# Shaping a nanobody against a DUF5615 protein

Our target is a DUF5615 domain-containing protein from an Omnitrophica bacterium.

Target sequence: MRFLIDECVLGKTVKLLRNSGFSVITIQELGKASATNGTVINIANKEKSVIITTDLDFGNLILYPLGSHPGIIVLRPRLDTPEAIDDVHRILLSLLKELKSSEIKESLIIVDRNKYRIKK

Starting nanobody, numbered sequentially: QVQLQESGGGLVQAGGSLRLSCAASERSLSSYDVGWFRQAPGREREFLAQILSGSGRTYYAESVKDRTTISRDNAKNTVYLEMNNLNADDTGIYFCAAIDPDGTGLRTEDGYWGQGTQVTVSS

Structure prediction before any mutation:
């Protein structure tokens, strides 16, 4: 599975995913720093990549309907503490082990410190 | 199913270079994203480089970016890793992995990983 990492996501998250063996592309590596959410969606569709972001605007199902994108995972640590980030990373890795690609693709998944929720 | 075999490891002098091969059997690598990784004793596995299927875009870990090249030869069904200016921190087991951009890649089972090849950098 390929992931497109939005600019707002920490470098620690990128390293975690790559070291776990996932195929990862960042917006910065594509030379698209400061890309709008619409541009991120267009890139994700072109690259067939599931979006990972901390921007809650991607959770707006009116602006980003299910089936219009390859899948979106929104990370919600709510606090900028190492513990909150580590908790969200633990839940992220758990969902990536538990779910099949077909359950992640074209879906919206919200990840907080304790659980993840799938919007279908 | 993809069967991967790494080769080209062994003892290398500090300041020297390595060229590793990741050869596939049974299936073509052309549809897979291919990554190179390494693991030193007592440390976590570290991403080094990847090459995407389709576009052929390459991405590198920042720590090795300036001395590392990943390449793909579809005719030989092989992906290569070249690394220059080696030092002791480069010692470890080097692995390749084939990642299906559309599929269940690395989350399922180890059918998409090679067994690894040891690289030892001497001073």
């Amino acid at each position: 599975m390929r992931f497109l990492i939005d600019e707002c996501v920490l470098g620690k998250t990128v390293k975690l995913l790559r070291n776990s063996g996932f195929s990862v592309i960042t917006i910065q590596e594509l030379g698209k720093a400061s890309a709008t959410n619409g541009t991120v969606i267009n890139i994700a569709n072109k690259e067939k990549s599931v979006i990972i972001t901390t921007d809650l605007d991607f959770g707006n199902l009116i602006l980003y309907p299910l089936g219009s994108h390859p899948g979106i995972i929104v990370l919600r640590p709510r606090l900028d503490t190492p513990e909150a980030i580590d908790d969200v990373h633990r839940i992220l890795l758990s969902l990536l082990k538990e779910l099949k690609s077909s359950e992640i693709k074209e879906s919206l998944i919200i990840v907080d410190r304790n659980k993840y929720r799938i919007k279908k | 199913q993809v069967q991967l075999q790494e080769s080209g490891g062994g003892l290398v002098q500090a300041g020297g270079s390595l060229r590793l091969s990741c050869a596939a059997s049974e299936r073509s690598l052309s549809s897979y994203d291919v990554g190179w990784f390494r693991q030193a004793p007592g440390r976590e596995r570290e991403f080094l480089a990847q090459i995407l299927s389709g576009s052929g875009r390459t991405y590198y870990a920042e720590s090795v970016k300036d001395r590392t090249t990943i390449s793909r030869d579809n005719a030989k069904n092989t992906v290569y890793l070249e690394m220059n200016n080696l030092n002791a921190d480069d010692t470890g087991i080097y692995f390749c992995a084939a990642i299906d951009p559309d599929g269940t890649g690395l989350r399922t089972e180890d059918g998409y990983w090679g067994q690894g090849t040891q690289v030892t950098v001497s001073s």

Every structure here is computed, and each mutation's effect is inferred from a model's assessment of the interface, not measured.

## Charged and polar positions in the three loops

Let's take the starting design as the reference and introduce D33P in CDR1 together with R57V in CDR2. The model says this pair greatly weakens the interface. Our Asp33 makes a salt bridge with target Arg2 and a hydrogen bond to Ser23, while our Arg57 rests against target Leu30. The mutant has no reliable placement, and we can't divide the blame between its mutations.

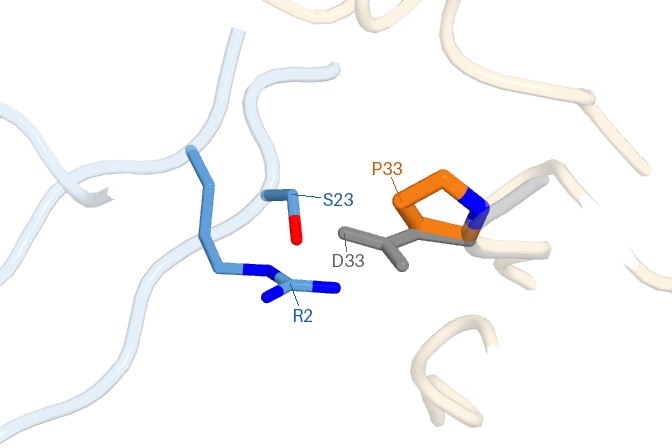
D33P laid onto the reference pose near target Arg2 and Ser23, with the old side chain gray, the new one orange and target residues blue. Only one of the repeated predictions is pictured each time, with dashes for its possible hydrogen bonds; the text goes by what most predictions agree on, which may be fewer bonds.

Next comes D110Y, in CDR3. Its predicted affinity sinks far below the reference. Our Asp110 has no steady partner and the mutant's position is uncertain, so contacts don't explain the loss.

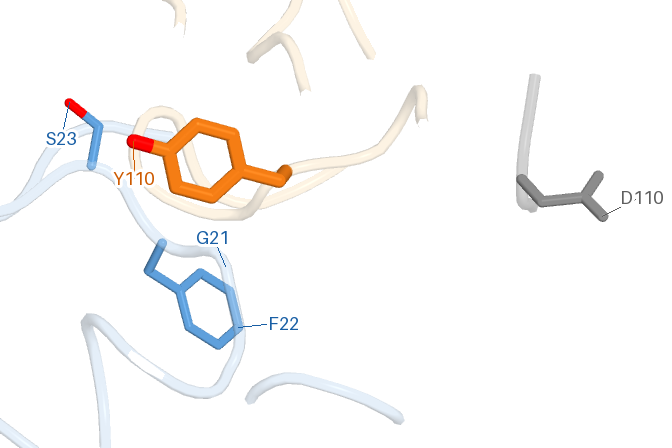
D110Y laid onto the reference pose beside target Gly21, Phe22 and Ser23.

Q50R, in CDR2, yields a binder expected to grip much less firmly. Our Gln50 hydrogen-bonds to target Ser23 and the backbone of Val24. With arginine, the model finds no convincing arrangement, perhaps because the longer side chain doesn't fit.

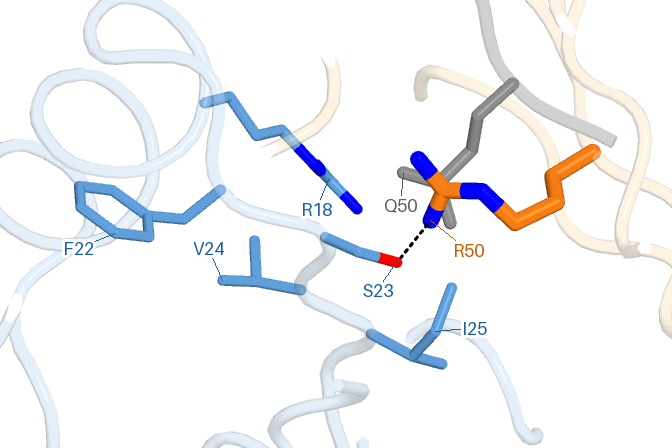
Q50R with target Arg18 and Phe22 through Ile25.

D33L, on its own, is predicted to be highly unfavorable for binding. Leucine is roughly aspartate's shape but offers neither a charge for target Arg2 nor a hydrogen bond for Ser23, and the complex becomes uncertain.

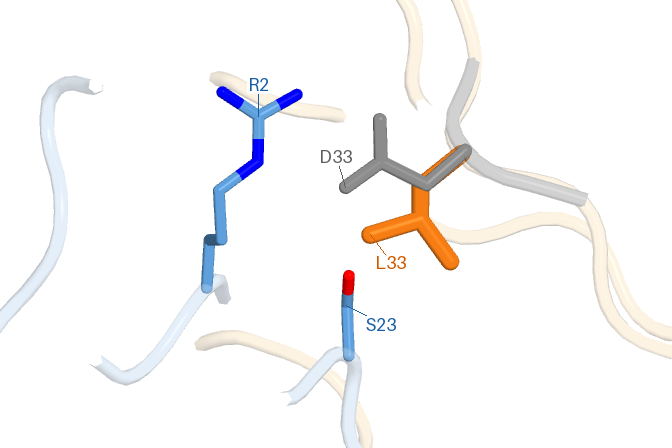
D33L laid onto the reference pose near target Arg2 and Ser23.

Now we make the same exchange in CDR3, D102L. The model says the interface stays about as strong, so we keep the reference. The salt bridge to target Lys105 goes, but the backbone hydrogen bond to it survives. Leucine also leans on target Lys48, which may compensate.

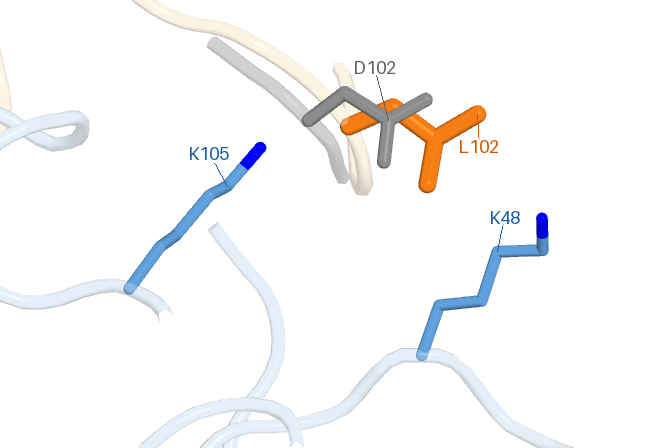
D102L with target Lys48 and Lys105.

## Around target Arg2

With L52G, in CDR2, computed affinity falls far below the reference. Our Leu52 lies against target Arg2 and Ile25. Glycine presumably leaves that surface uncovered, and the mutant can't be placed with confidence.

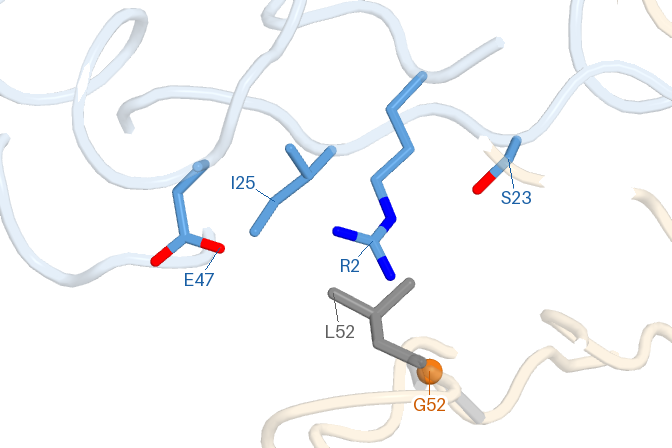
L52G among target Arg2, Ser23, Ile25 and Glu47.

D33T gives a binder predicted to hold on far less firmly. Threonine can hydrogen-bond, but it can't replace the salt bridge to target Arg2, and no dependable complex emerges. Taken with leucine and proline, this suggests that the negative charge matters.

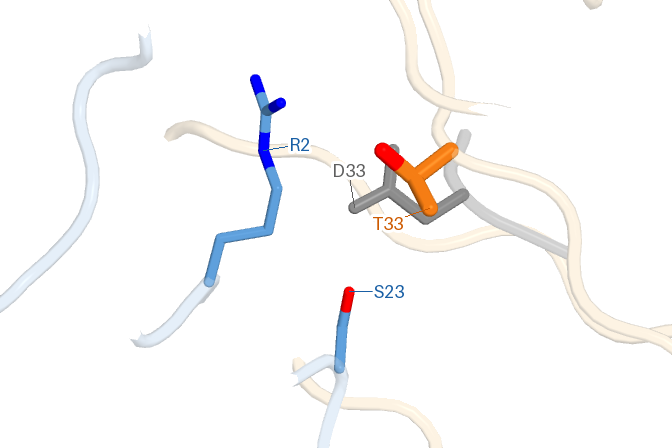
D33T beside target Arg2 and Ser23.

## CDR3 and the target's N-terminal region

T108P is predicted to favor binding, and this mutant becomes the reference. Our Thr108 has no lasting contact, whereas proline nestles against target Ser20, Gly21 and Phe22. Its ring may supply a nonpolar surface while stiffening the loop. Elsewhere, our Gly105 gains a backbone hydrogen bond with target Met1, and our Gln50 loses its bond to target Val24.

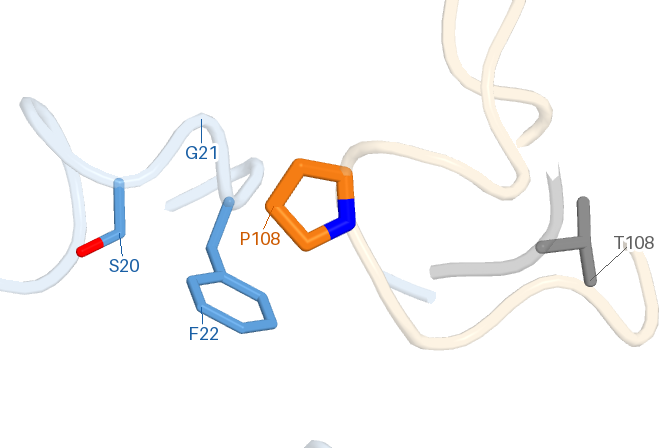
T108P near target Ser20, Gly21 and Phe22, with the old binder laid onto the new pose.

At the start of CDR3, the model says I99F weakens the interface. Our Ile99 touches target Phe22 and Ser23, but phenylalanine keeps only Ser23. Other contacts shift too: our Pro101 leaves target Arg2, and our Leu106 trades target Leu96 for Phe3 and Ser101. The ring may be nudging the loop out of place.

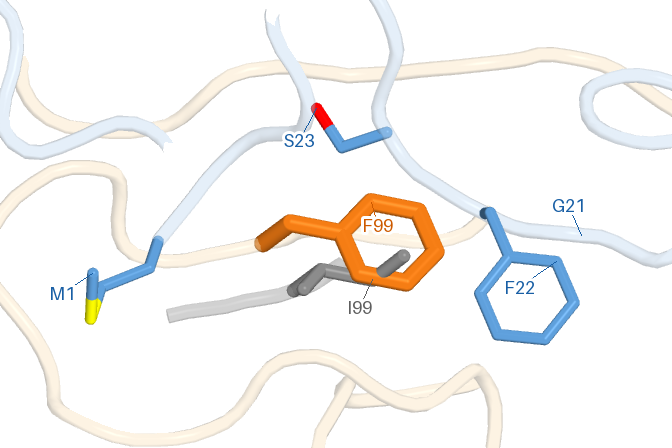
I99F with target Met1, Gly21, Phe22 and Ser23.

Now take P101V and L106G together. Predicted affinity rises above the reference, and we carry both forward. Valine sits against target Arg2, as proline does. Our Leu106 contacts target Met1, Leu96, Leu99 and Ile104, while glycine only grazes that patch, and hydrogen bonds from our Ser53, Gly105 and Arg107 are lost. So the contacts don't explain the gain. A more flexible loop might settle with less strain, but we can't credit either mutation alone.

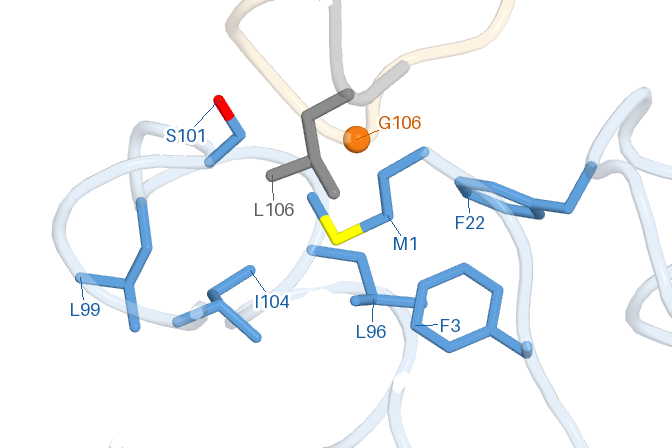
L106G facing target residues including Met1, Phe22, Leu96, Leu99 and Ile104.

V101Y yields a binder expected to grip less firmly than this new reference. Tyrosine still meets target Arg2, but our Ile99 loses target Phe22 and Ser23, possibly displaced by the added bulk. Hydrogen bonds gained by our Gln50 and Arg107 apparently don't make up for it.

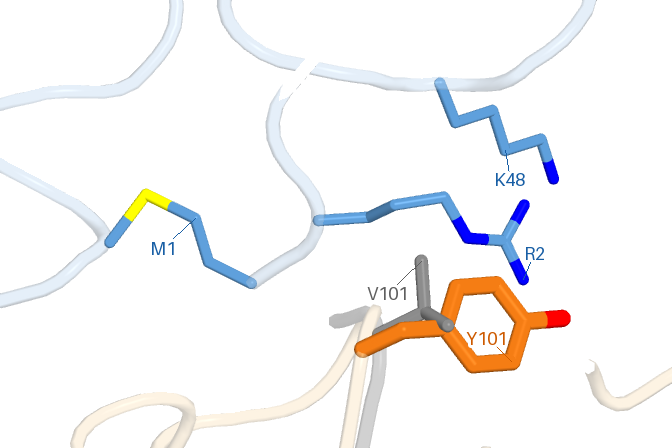
V101Y with target Met1, Arg2 and Lys48.

I99Y is computed to be strongly unfavorable. Tyrosine keeps target Ser23 and hydrogen-bonds to the Gly21 backbone, but gives up Phe22. Our Asp100 also loses its backbone bond with target Met1, although new bonds form further along the loop. As with phenylalanine, an aromatic ring seems too large here.

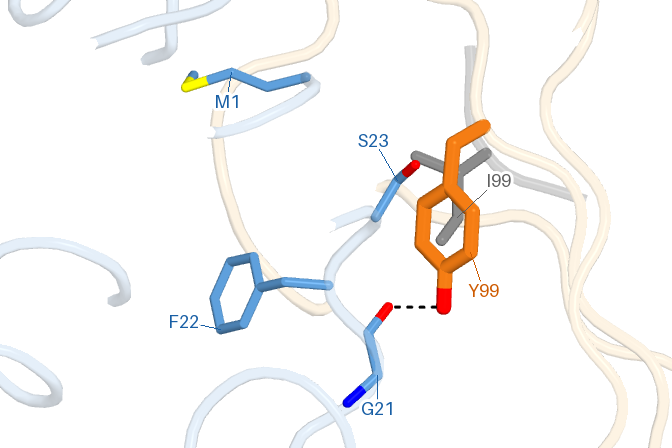
I99Y with target Met1, Gly21, Phe22 and Ser23.

## Around target Ser23 and Ser101

Here we pair Q50W in CDR2 with G105L in CDR3, and the model says the interface is much weaker. Tryptophan swaps glutamine's hydrogen bond to target Ser23 for one to the Phe22 backbone, and presses against both residues. Leucine reaches target Met1, Leu96, Ser101 and Ile104, where glycine makes only glancing contact. Meanwhile, our Pro108 loses target Phe22. Crowding by either mutation could be responsible.

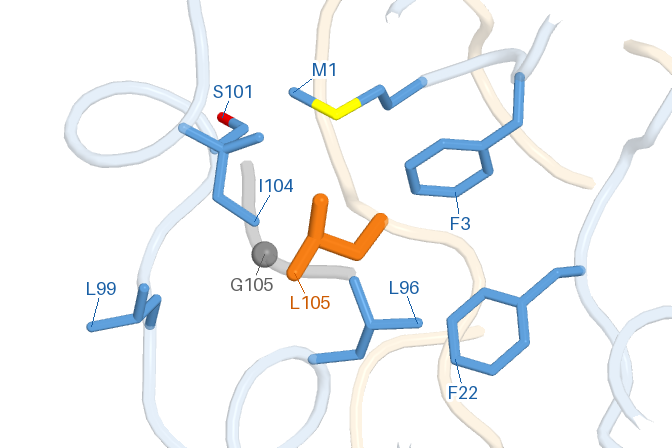
G105L near target Met1, Leu96, Ser101 and Ile104, with the old binder laid onto the new pose.

Let's try D110Y on the present reference. Its predicted affinity rises, and it becomes the new reference. Aspartate has no steady partner, but tyrosine lies across target Gly21, Phe22 and Ser23 and makes a backbone-to-backbone hydrogen bond with Gly21. Our Gly106 gains bonds to target Ser101, although our Ile99 loses its packing and our Arg45 its bond to target Asn19. Remember that this mutation fares very badly in the starting design. The intervening CDR3 mutations probably position the loop so that the ring can reach this surface.

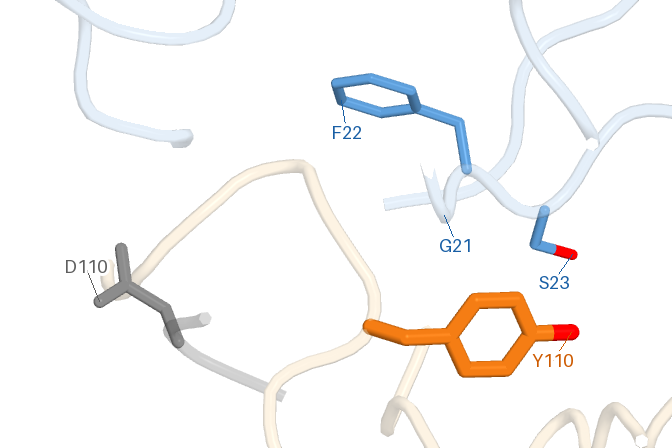
D110Y beside target Gly21, Phe22 and Ser23, with the old binder laid onto the new pose.

G106D gives a binder predicted to grip about as firmly, so glycine stays. Aspartate preserves the backbone-to-backbone hydrogen bond with target Ser101, suggesting that the main chain now does the work at this position.

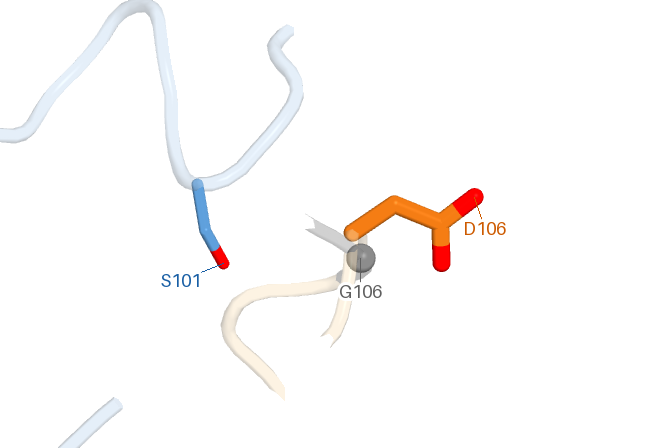
G106D beside target Ser101.

Q50W alone is predicted to be very unfavorable. Tryptophan touches target Ser23 without glutamine's hydrogen bond. Our Tyr110 loses that same serine, and our Arg107 loses its bonds to target Leu96 and Leu99. Bulk at position 50 seems to disturb CDR3 as well.

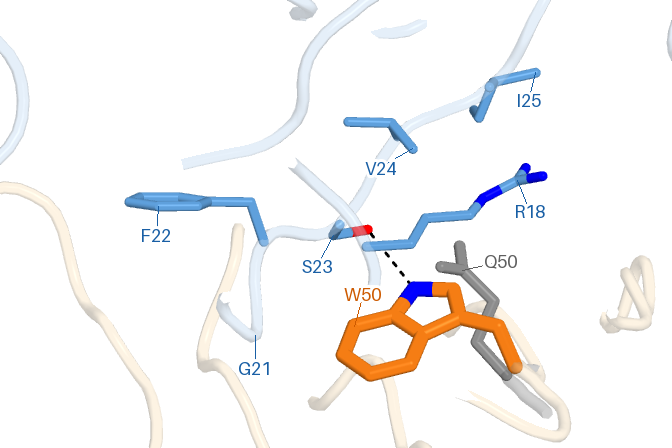
Q50W with target Arg18 and Gly21 through Ile25.

For R107Y, in CDR3, the model says the interface holds about level, and the reference stands. Arginine hydrogen-bonds to the backbones of target Leu96, Lys97 and Leu99. Tyrosine instead rests on target Leu99 and Lys100 and keeps the main-chain bond to Ser101. That packing, plus a new backbone bond from our Pro108 to target Met1, may offset the loss.

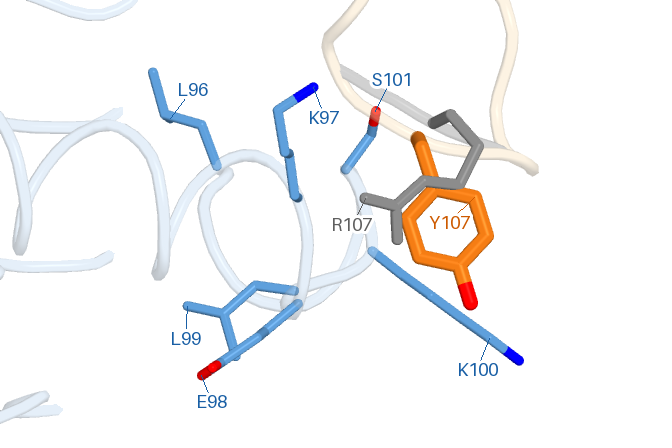
R107Y alongside target Leu96 through Ser101.

## The interface as a whole

The best design carries P101V, L106G, T108P and D110Y. Its interface is confidently modelled, and it is predicted to bind far better than the starting nanobody.

Final sequence: QVQLQESGGGLVQAGGSLRLSCAASERSLSSYDVGWFRQAPGREREFLAQILSGSGRTYYAESVKDRTTISRDNAKNTVYLEMNNLNADDTGIYFCAAIDVDGTGGRPEYGYWGQGTQVTVSS

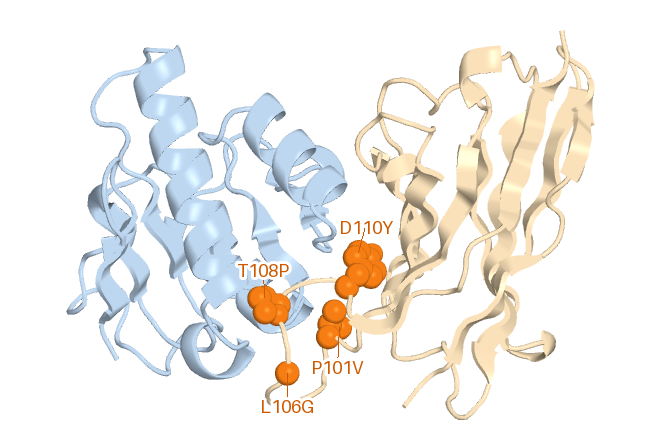
The final complex, with the target pale blue, the binder pale orange and side chains that differ from the start as orange spheres.

So what does this target want? Around target Arg2, Ser23 and Ile25, the predictions favor keeping our acidic Asp33, polar Gln50 and hydrophobic Leu52. They argue against removing the charge at 33, enlarging 50 or stripping the side chain from 52.

Around target Phe22, they favor the rings of our Pro108 and Tyr110, with the tyrosine helping only in the remodelled CDR3. That loop also carries Val101 against target Arg2 and a backbone link from position 106 to target Ser101. Binder positions 102, 106 and 107 look more forgiving, each accepting a different side chain while keeping a backbone hydrogen bond. At binder positions 99 and 101, the predictions favor compact aliphatic side chains and warn against aromatic rings, even when those bring new contacts.